Covering a greasy patch of protein surface is difficult when polar groups surround it, because every charge or backbone amide that a binder takes away from water needs a new partner. The site studied here, on a bacterial peptidase M24 domain-containing protein, posed that problem. Aromatic and aliphatic side chains from helices and strands lay alongside acidic and basic ones, and the binder was a nanobody (VHH). All structures were models, and every effect on binding was a computational judgment of a predicted interface, with nothing measured.

Target sequence: MPAGQREAPKGFQQLLQQANRLQDVFMAEFREGMTGNELLAKILQTARAKGIPQPKVYSHNLGHLLHEPGPLIGLPWQQERCPGRGDVKLVYDSCFAMELCVTDIVPEWDNQEFRLSVEQDVAFTRQDGCRPLDDRQIRFHLV

Starting nanobody: QVQLVESGGGLVQPGRSLRLSCAASGYTLENTVVAWYRQAPGKQRELVASILNPRHTHYADSVKGRFTISRDNGKNTVYLQMNSLKPEDTAVYYCNVLGTNYWGQGTQVTVSS

Computed backbone of the complex, before any changes:
């Protein structure tokens, strides 16, 4: 946790906290043998149950072995299922671009709606489950 | 490789001005919230100012009216104009991209007679 994040403007801090929650849900739902579509559905179901505002997931496999591309976990315009690669199963020792966003109002900015998007590479291993590999990319967009 | 580089610090007398710069390479600052923090010896790091765009800025109460944060996306740089400097503004100033571990090395500002 970066030390300076505690003192950021409250509305952006709250939106960032929701994105952190969605990332946690994303990484916690990984299980070997799930398809990308099953994972997408579980993540969104859990996120909505937790009150995470307007979650979207559009993540993809970066590779595992020399042969097959891995699963697709949503697209920006397909949050219910992705035919084809969304039916590919998750395997250990694979990497993903975790791409997702949350959207909510920011009270101190005239209650305008902002979308916060996150991209971060993650790895899925038997030993550690799904864990981050690098620093993340964060973008704020006025809706 | 992401780098944030602060510059523009120095030793100045009370009442004078300094302008700090935070230049980024390897990471595009547009559509990010960039914040200036400061840390005096023995104290916790505190937020000074932050900016998403010219209409969405924030200032700590201790610097309102004296400091102005701005950005130039063409130069991938964020600025902190510090006017009417006081001895209590003495600190190392850091920039950070909100939600990331991207921090600069800091630039020292010392305000003393």
């Amino acid at each position: 946790m970066p030390a300076g994040q505690r003192e950021a403007p409250k509305g952006f801090q709250q939106l960032l906290q929701q994105a952190n929650r969605l990332q946690d849900v994303f990484m916690a739902e990984f299980r070997e043998g799930m398809t990308g579509n099953e994972l997408l559905a579980k993540i969104l179901q859990t996120a909505r149950a937790k009150g995470i505002p307007q979650p979207k997931v559009y993540s993809h496999n970066l590779g595992h072995l020399l042969h097959e591309p891995g699963p697709l976990i949503g697209l920006p315009w397909q949050q219910e299922r992705c035919p084809g690669r969304g039916d590919v199963k998750l395997v250990y020792d694979s990497c993903f671009a975790m791409e997702l966003c949350v959207t909510d109002i920011v009270p101190e900015w005239d209650n305008q709606e902002f979308r916060l998007s996150v991209e971060q590479d993650v790895a899925f291993t038997r030993q550690d489950g799904c864990r981050p590999l690098d620093d993340r990319q964060i973008r704020f967009h006025l809706v | 490789q992401v780098q944030l580089v602060e510059s523009g610090g120095g030793l100045v007398q009370p009442g004078r001005s300094l302008r700090l710069s935070c230049a980024a390479s390897g990471y595009t600052l547009e559509n990010t919230v960039v914040a200036w923090y400061r840390q005096a010896p023995g104290k916790q790091r505190e937020l000074v100012a932050s900016i998403l765009n010219p209409r969405h800025t924030h200032y700590a109460d201790s610097v309102k009216g004296r400091f102005t944060i701005s950005r130039d996306n063409g130069k991938n740089t964020v600025y902190l104009q510090m006017n009417s400097l006081k001895p209590e503004d003495t600190a190392v100033y850091y920039c950070n991209v909100l939600g990331t571990n991207y921090w600069g090395q800091g630039t020292q500002v010392t305000v003393s007679s």

Residues were numbered sequentially along each chain, without an antibody numbering scheme. In the starting model, the binder's CDR1 ran along the target strand from Q137 to H141, CDR2 faced target F12, W109, F114 and F140, and CDR3 reached target D135, R136 and F140.

The first design combined N31H in CDR1 with H56W in CDR2. Binder N31 had rested against target R139 and H141 and shared a backbone hydrogen bond with F140. Binder H56 had touched target W109 and F114 and hydrogen-bonded to Q112. The predicted binding call for the pair was a loss. H31 preserved the asparagine's contacts, while W56 lay against target W109 and Q112 without the hydrogen bond or the F114 contact. Binder E30 also lost its backbone hydrogen bond to target R139. The missing polar interactions may have mattered, but the two mutations could not be judged separately.

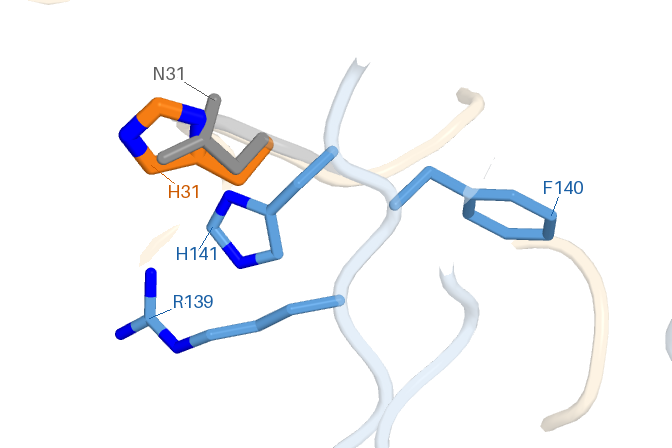
N31H beside target R139, F140 and H141, with the old side chain in gray, the new one in orange and target residues in blue. Dashes in these pictures mark polar contacts in a single prediction; only those that persist from model to model count as bonds in the text.

Next came N101D in CDR3, where the asparagine had only grazed target D135. Predicted affinity for the target worsened sharply, and the binder could no longer be placed with confidence. Aspartate has nearly the shape of asparagine but carries a negative charge, so repulsion from target D135 was a plausible cause.

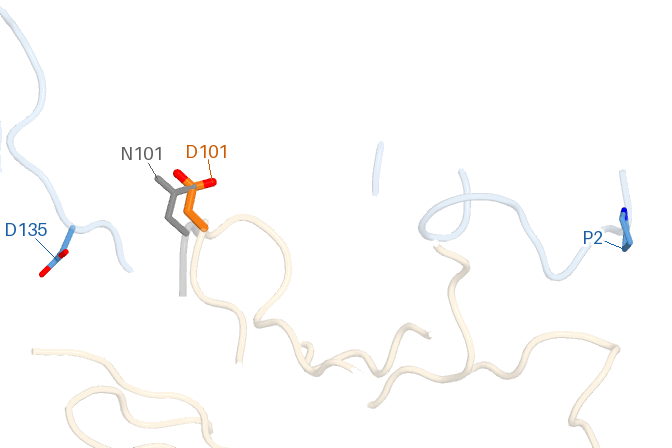
N101D with target P2 and D135.

L98T shortened a CDR3 side chain that had leaned on target F140. In terms of predicted binding, it made the binder inferior to the best design so far. The pose shifted, leaving T98 just brushing target I138, and binder L52 exchanged target F12 for W109. Threonine, smaller and partly polar, probably could not cover the phenyl ring as leucine had.

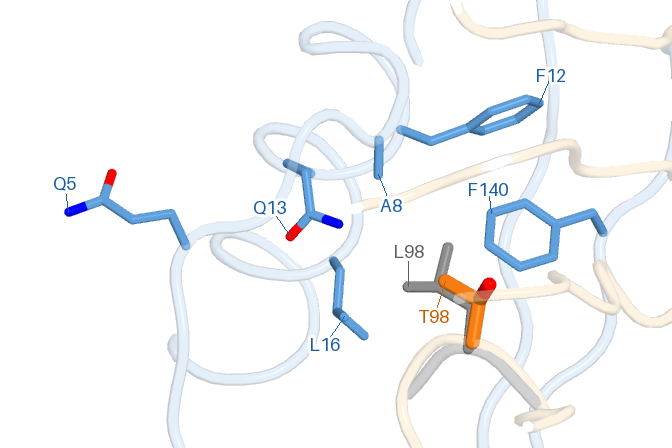
L98T among target A8, F12, L16 and F140.

N31R and Y102G were tried together. Binder N31 had lain along target R139, F140 and H141, and Y102, in CDR3, had sat against target D135. With both swapped in, the design was modelled as a much weaker binder, with no reliable pose. An arginine beside target R139 might have been repelled, and glycine removed an aromatic contact while allowing the loop more freedom. Either could have been responsible.

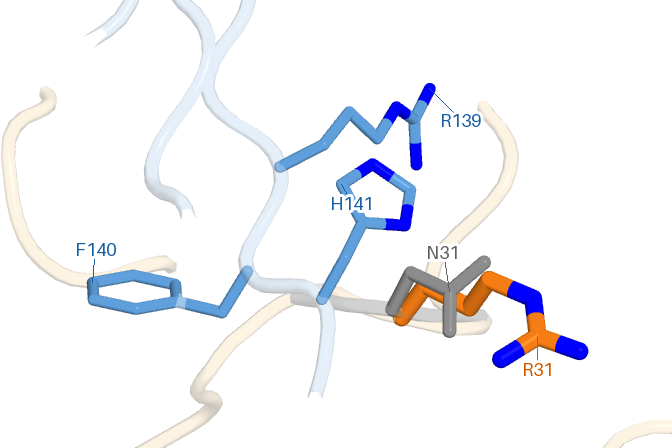
N31R laid onto the earlier design's pose, near target R139, F140 and H141.

Another design paired Y27R with T28Y in CDR1. Binder Y27 had contacted target Q137 and hydrogen-bonded to the backbone of I138, while T28 had used its own backbone to bond to target R139. The computed call was a large loss. No trustworthy pose emerged, so new contacts could not be assigned. The pair brought positive charge and extra bulk toward a stretch carrying target R136 and R139, which may have suited neither.

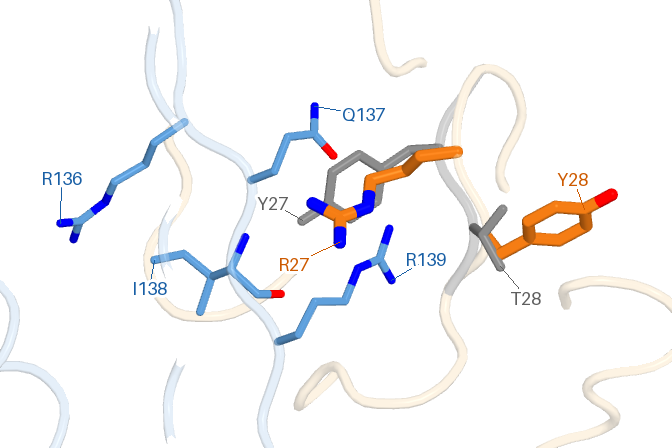
Y27R and T28Y laid onto the earlier design's pose, beside target R136, Q137, I138 and R139.

L52F enlarged a CDR2 residue nestled among target F12, F114 and F140. Its predicted affinity was lower than that of the starting design, which was still the best so far. F52 kept those neighbors and added target W109, but contacts disappeared elsewhere: binder E30 with target R139, binder N31 with target H141, and binder H56 with target F114. The rigid ring probably needed more room than the aromatic cluster offered and nudged nearby residues out of position.

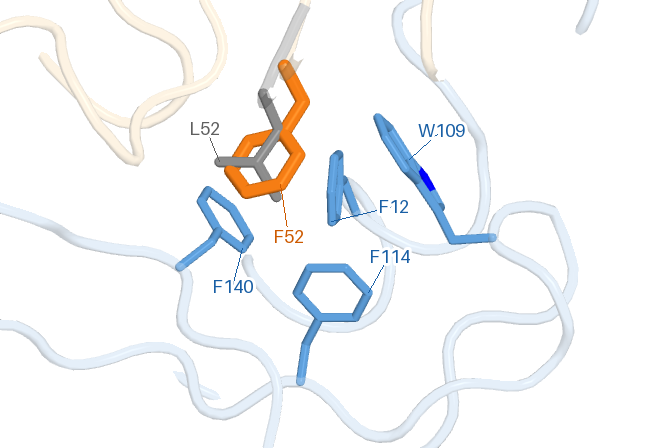
L52F among target F12, W109, F114 and F140.

T28D changed the CDR1 threonine whose backbone had hydrogen-bonded to target R139. In predicted binding, this design was superior to the best so far, and D28 was carried forward. The residue made the same backbone bond as before, so the contacts did not explain the gain. A negative charge near target R139 may have provided general electrostatic attraction, although no salt bridge was seen.

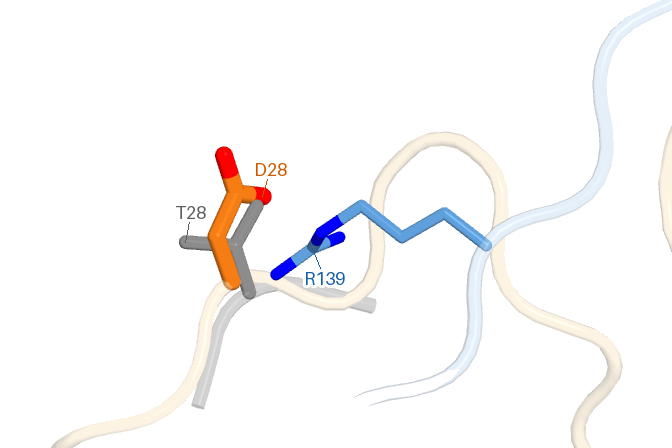
T28D next to target R139.

On the D28 background, T32I in CDR1 was combined with N101L in CDR3. In that model, binder T32 had lightly touched target I138 and R139, and N101 had rested against target D135. Swapping in both gave a much weaker predicted binder whose placement was uncertain. Each mutation put hydrocarbon in place of a polar group near a target charge, possibly shielding that charge from water without compensation. Their individual costs were unknown.

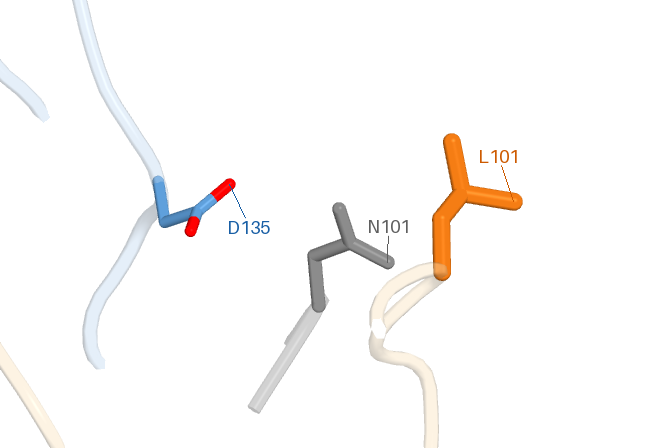
N101L laid onto the earlier design's pose, near target D135.

E30R reversed the charge of another CDR1 residue whose backbone had bonded to target R139. The predicted call for this mutation was a loss. R30 retained the bond, and the design even gained contacts: binder framework residue Y37 touched target G4 and hydrogen-bonded to its backbone, and binder L98 reached target F12. These additions did not account for the decline. A likelier cause was the positive charge near target R139, consistent with the result for T28D.

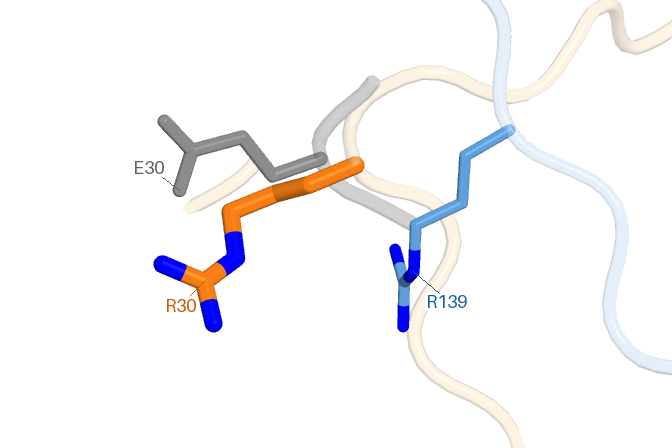
E30R next to target R139.

V33I added a methylene group to a CDR1 side chain that had sat against target F12 and F140. Computed affinity fell steeply. I33 kept both contacts and reached target W109, while binder N31 gained target R139 and binder Y37 gained target G4. However, binder L98, which in the best design so far touched target P9, L16 and F140, lost both L16 and F140. In this setting the extra bulk seemed to disturb the way CDR3 covered the hydrophobic patch.

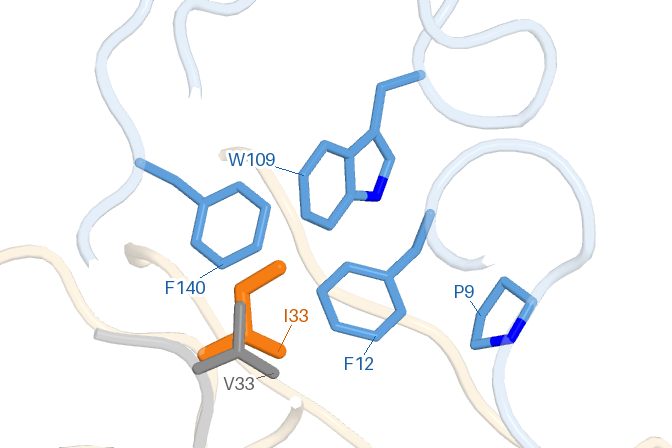
V33I among target P9, F12, W109 and F140.

H56L replaced the CDR2 histidine that had touched target W109 and F114 and hydrogen-bonded to Q112. The model rated this design far inferior to the best so far in binding. L56 still met both aromatic residues, but the hydrogen bond was gone, and binder L98 lost target L16. Tryptophan at this position had also dropped the bond, suggesting that histidine's value in this pose lay in combining a compact ring with well-placed polar atoms.

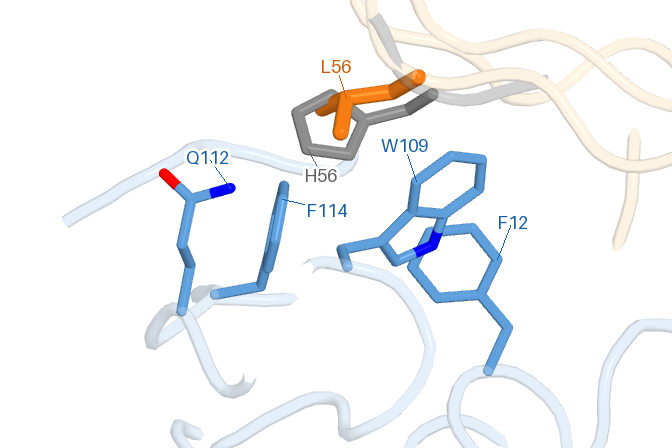
H56L with target F12, W109, Q112 and F114.

N101E returned to the CDR3 asparagine beside target D135. With glutamate swapped in, the nanobody ended up a weaker predicted binder. E101 made no consistent contact with the target. Binder Y102 gained a hydrogen bond to target D135 and binder N31 gained target R139, but binder L98 lost target L16. Both acids had now fared poorly here, and the longer glutamate may have cost less because it could swing its charge away. Across the variants tried, a small, neutral, polar side chain seemed the best match.

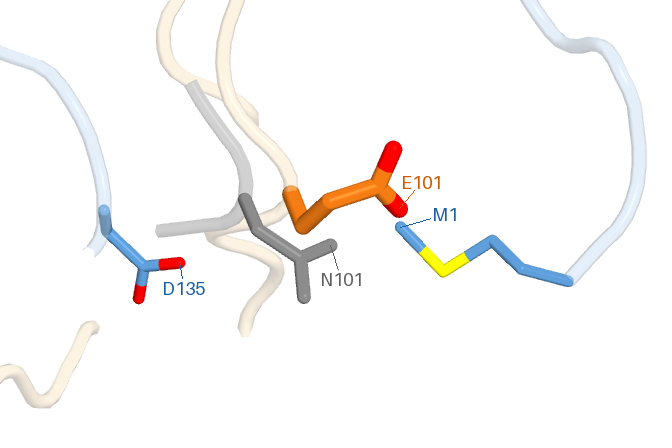
N101E with target M1 and D135.

D28G in CDR1 was then paired with T100K in CDR3. Binder D28 had made its backbone bond to target R139, and T100 had skimmed target R136 and I138. The predicted call was a large loss, and the model found no dependable arrangement for the complex. The pair removed an acid near one target arginine and added a base near another, so electrostatics might have explained it. The flexibility of glycine could also have contributed, and neither mutation was tested alone.

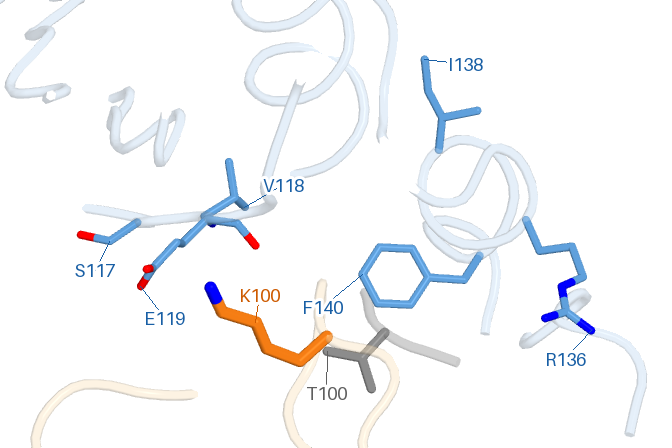
T100K near target E119, R136, I138 and F140.

L98I and N101F altered two CDR3 positions. Binder L98 had covered target P9, L16 and F140, and N101 had adjoined target D135. Predicted affinity worsened greatly, and the pose was left unresolved. Isoleucine branches closer to the backbone than leucine and might have fitted the patch less well, while phenylalanine offered target D135 no conventional hydrogen bond. The loss could not be assigned to either one.

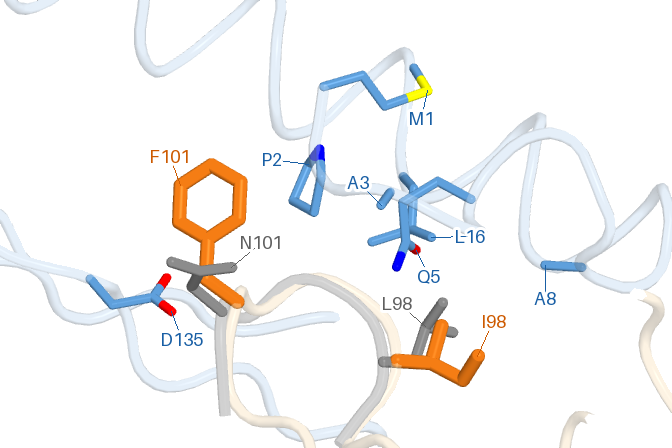
L98I and N101F with target P2, A8, L16 and D135.

Another design combined V33I in CDR1 with G99L in CDR3. Binder V33 had touched target F12 and F140, and G99 had made a backbone hydrogen bond to target R136. In terms of predicted binding, the pair made the design superior to the best so far, and both mutations were kept. The pose shifted. L99 settled against target F12, L16 and F140, with its backbone now bonded to Q5, and I33 touched target F12, W109 and F140. Binder framework residue R45 formed a salt bridge with target E7, binder N31 gained target R139, and binder L52 traded target F114 for W109. Binder Y27 let go of target Q137, and binder L47 left target E7.

Because V33I alone had been a large predicted loss, G99L made the difference on that background. The new leucine probably helped by covering target L16 and F140, the very residues that binder L98 had lost with V33I alone. G99L was never tried by itself, so whether I33 helped or was merely tolerated remained open.

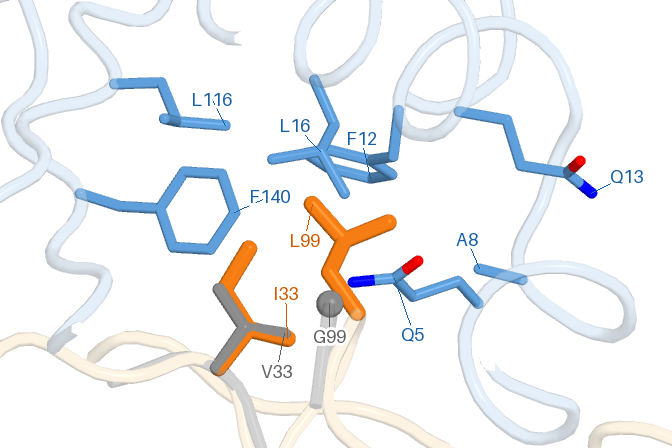
G99L and V33I with the old binder laid onto the new pose, among target Q5, F12, L16 and F140.

The best design overall carried T28D, V33I and G99L. It was predicted to bind far better than the starting nanobody, although confidence in its modelled interface was only moderate.

Final nanobody: QVQLVESGGGLVQPGRSLRLSCAASGYDLENTIVAWYRQAPGKQRELVASILNPRHTHYADSVKGRFTISRDNGKNTVYLQMNSLKPEDTAVYYCNVLLTNYWGQGTQVTVSS

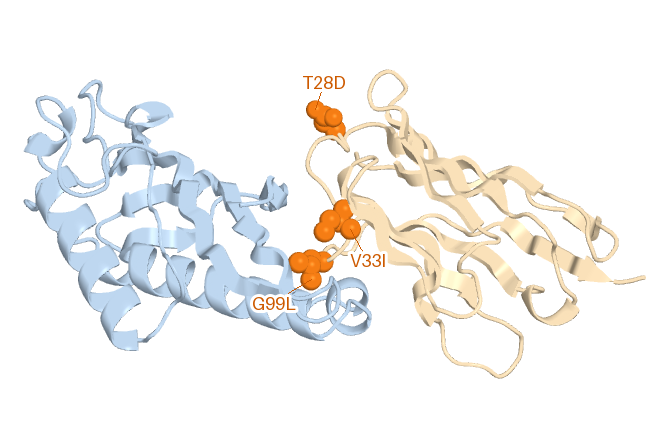
The whole final complex, with the target in pale blue, the binder in pale orange and the side chains that differ from the start as orange spheres.

Taken together, the predictions favored aliphatic side chains over the target's hydrophobic patch of F12, L16, W109 and F140. Binder L52, L98 and L99 supplied them, along with I33, which was favorable only in a design that also had L99. Along the target strand, the models favored acids at binder positions 28 and 30 near R139, with N31 pairing its backbone with that of target F140. Histidine was preferred at binder position 56 and asparagine at 101, though both were tested before the final pose shift moved them to target L142 and P2, respectively. In that pose, binder framework residues Y37, R45 and W103 gathered around target E7, a region that no mutation probed directly.

The predictions argued against positive charge near target R139, acids facing target D135, a phenyl ring at binder position 52, a shorter polar residue at 98, and giving up a hydrogen bond for purely hydrophobic contact at 56. Added bulk was favored only in the design that kept the hydrophobic patch covered while preserving CDR1's backbone bonds to the target strand.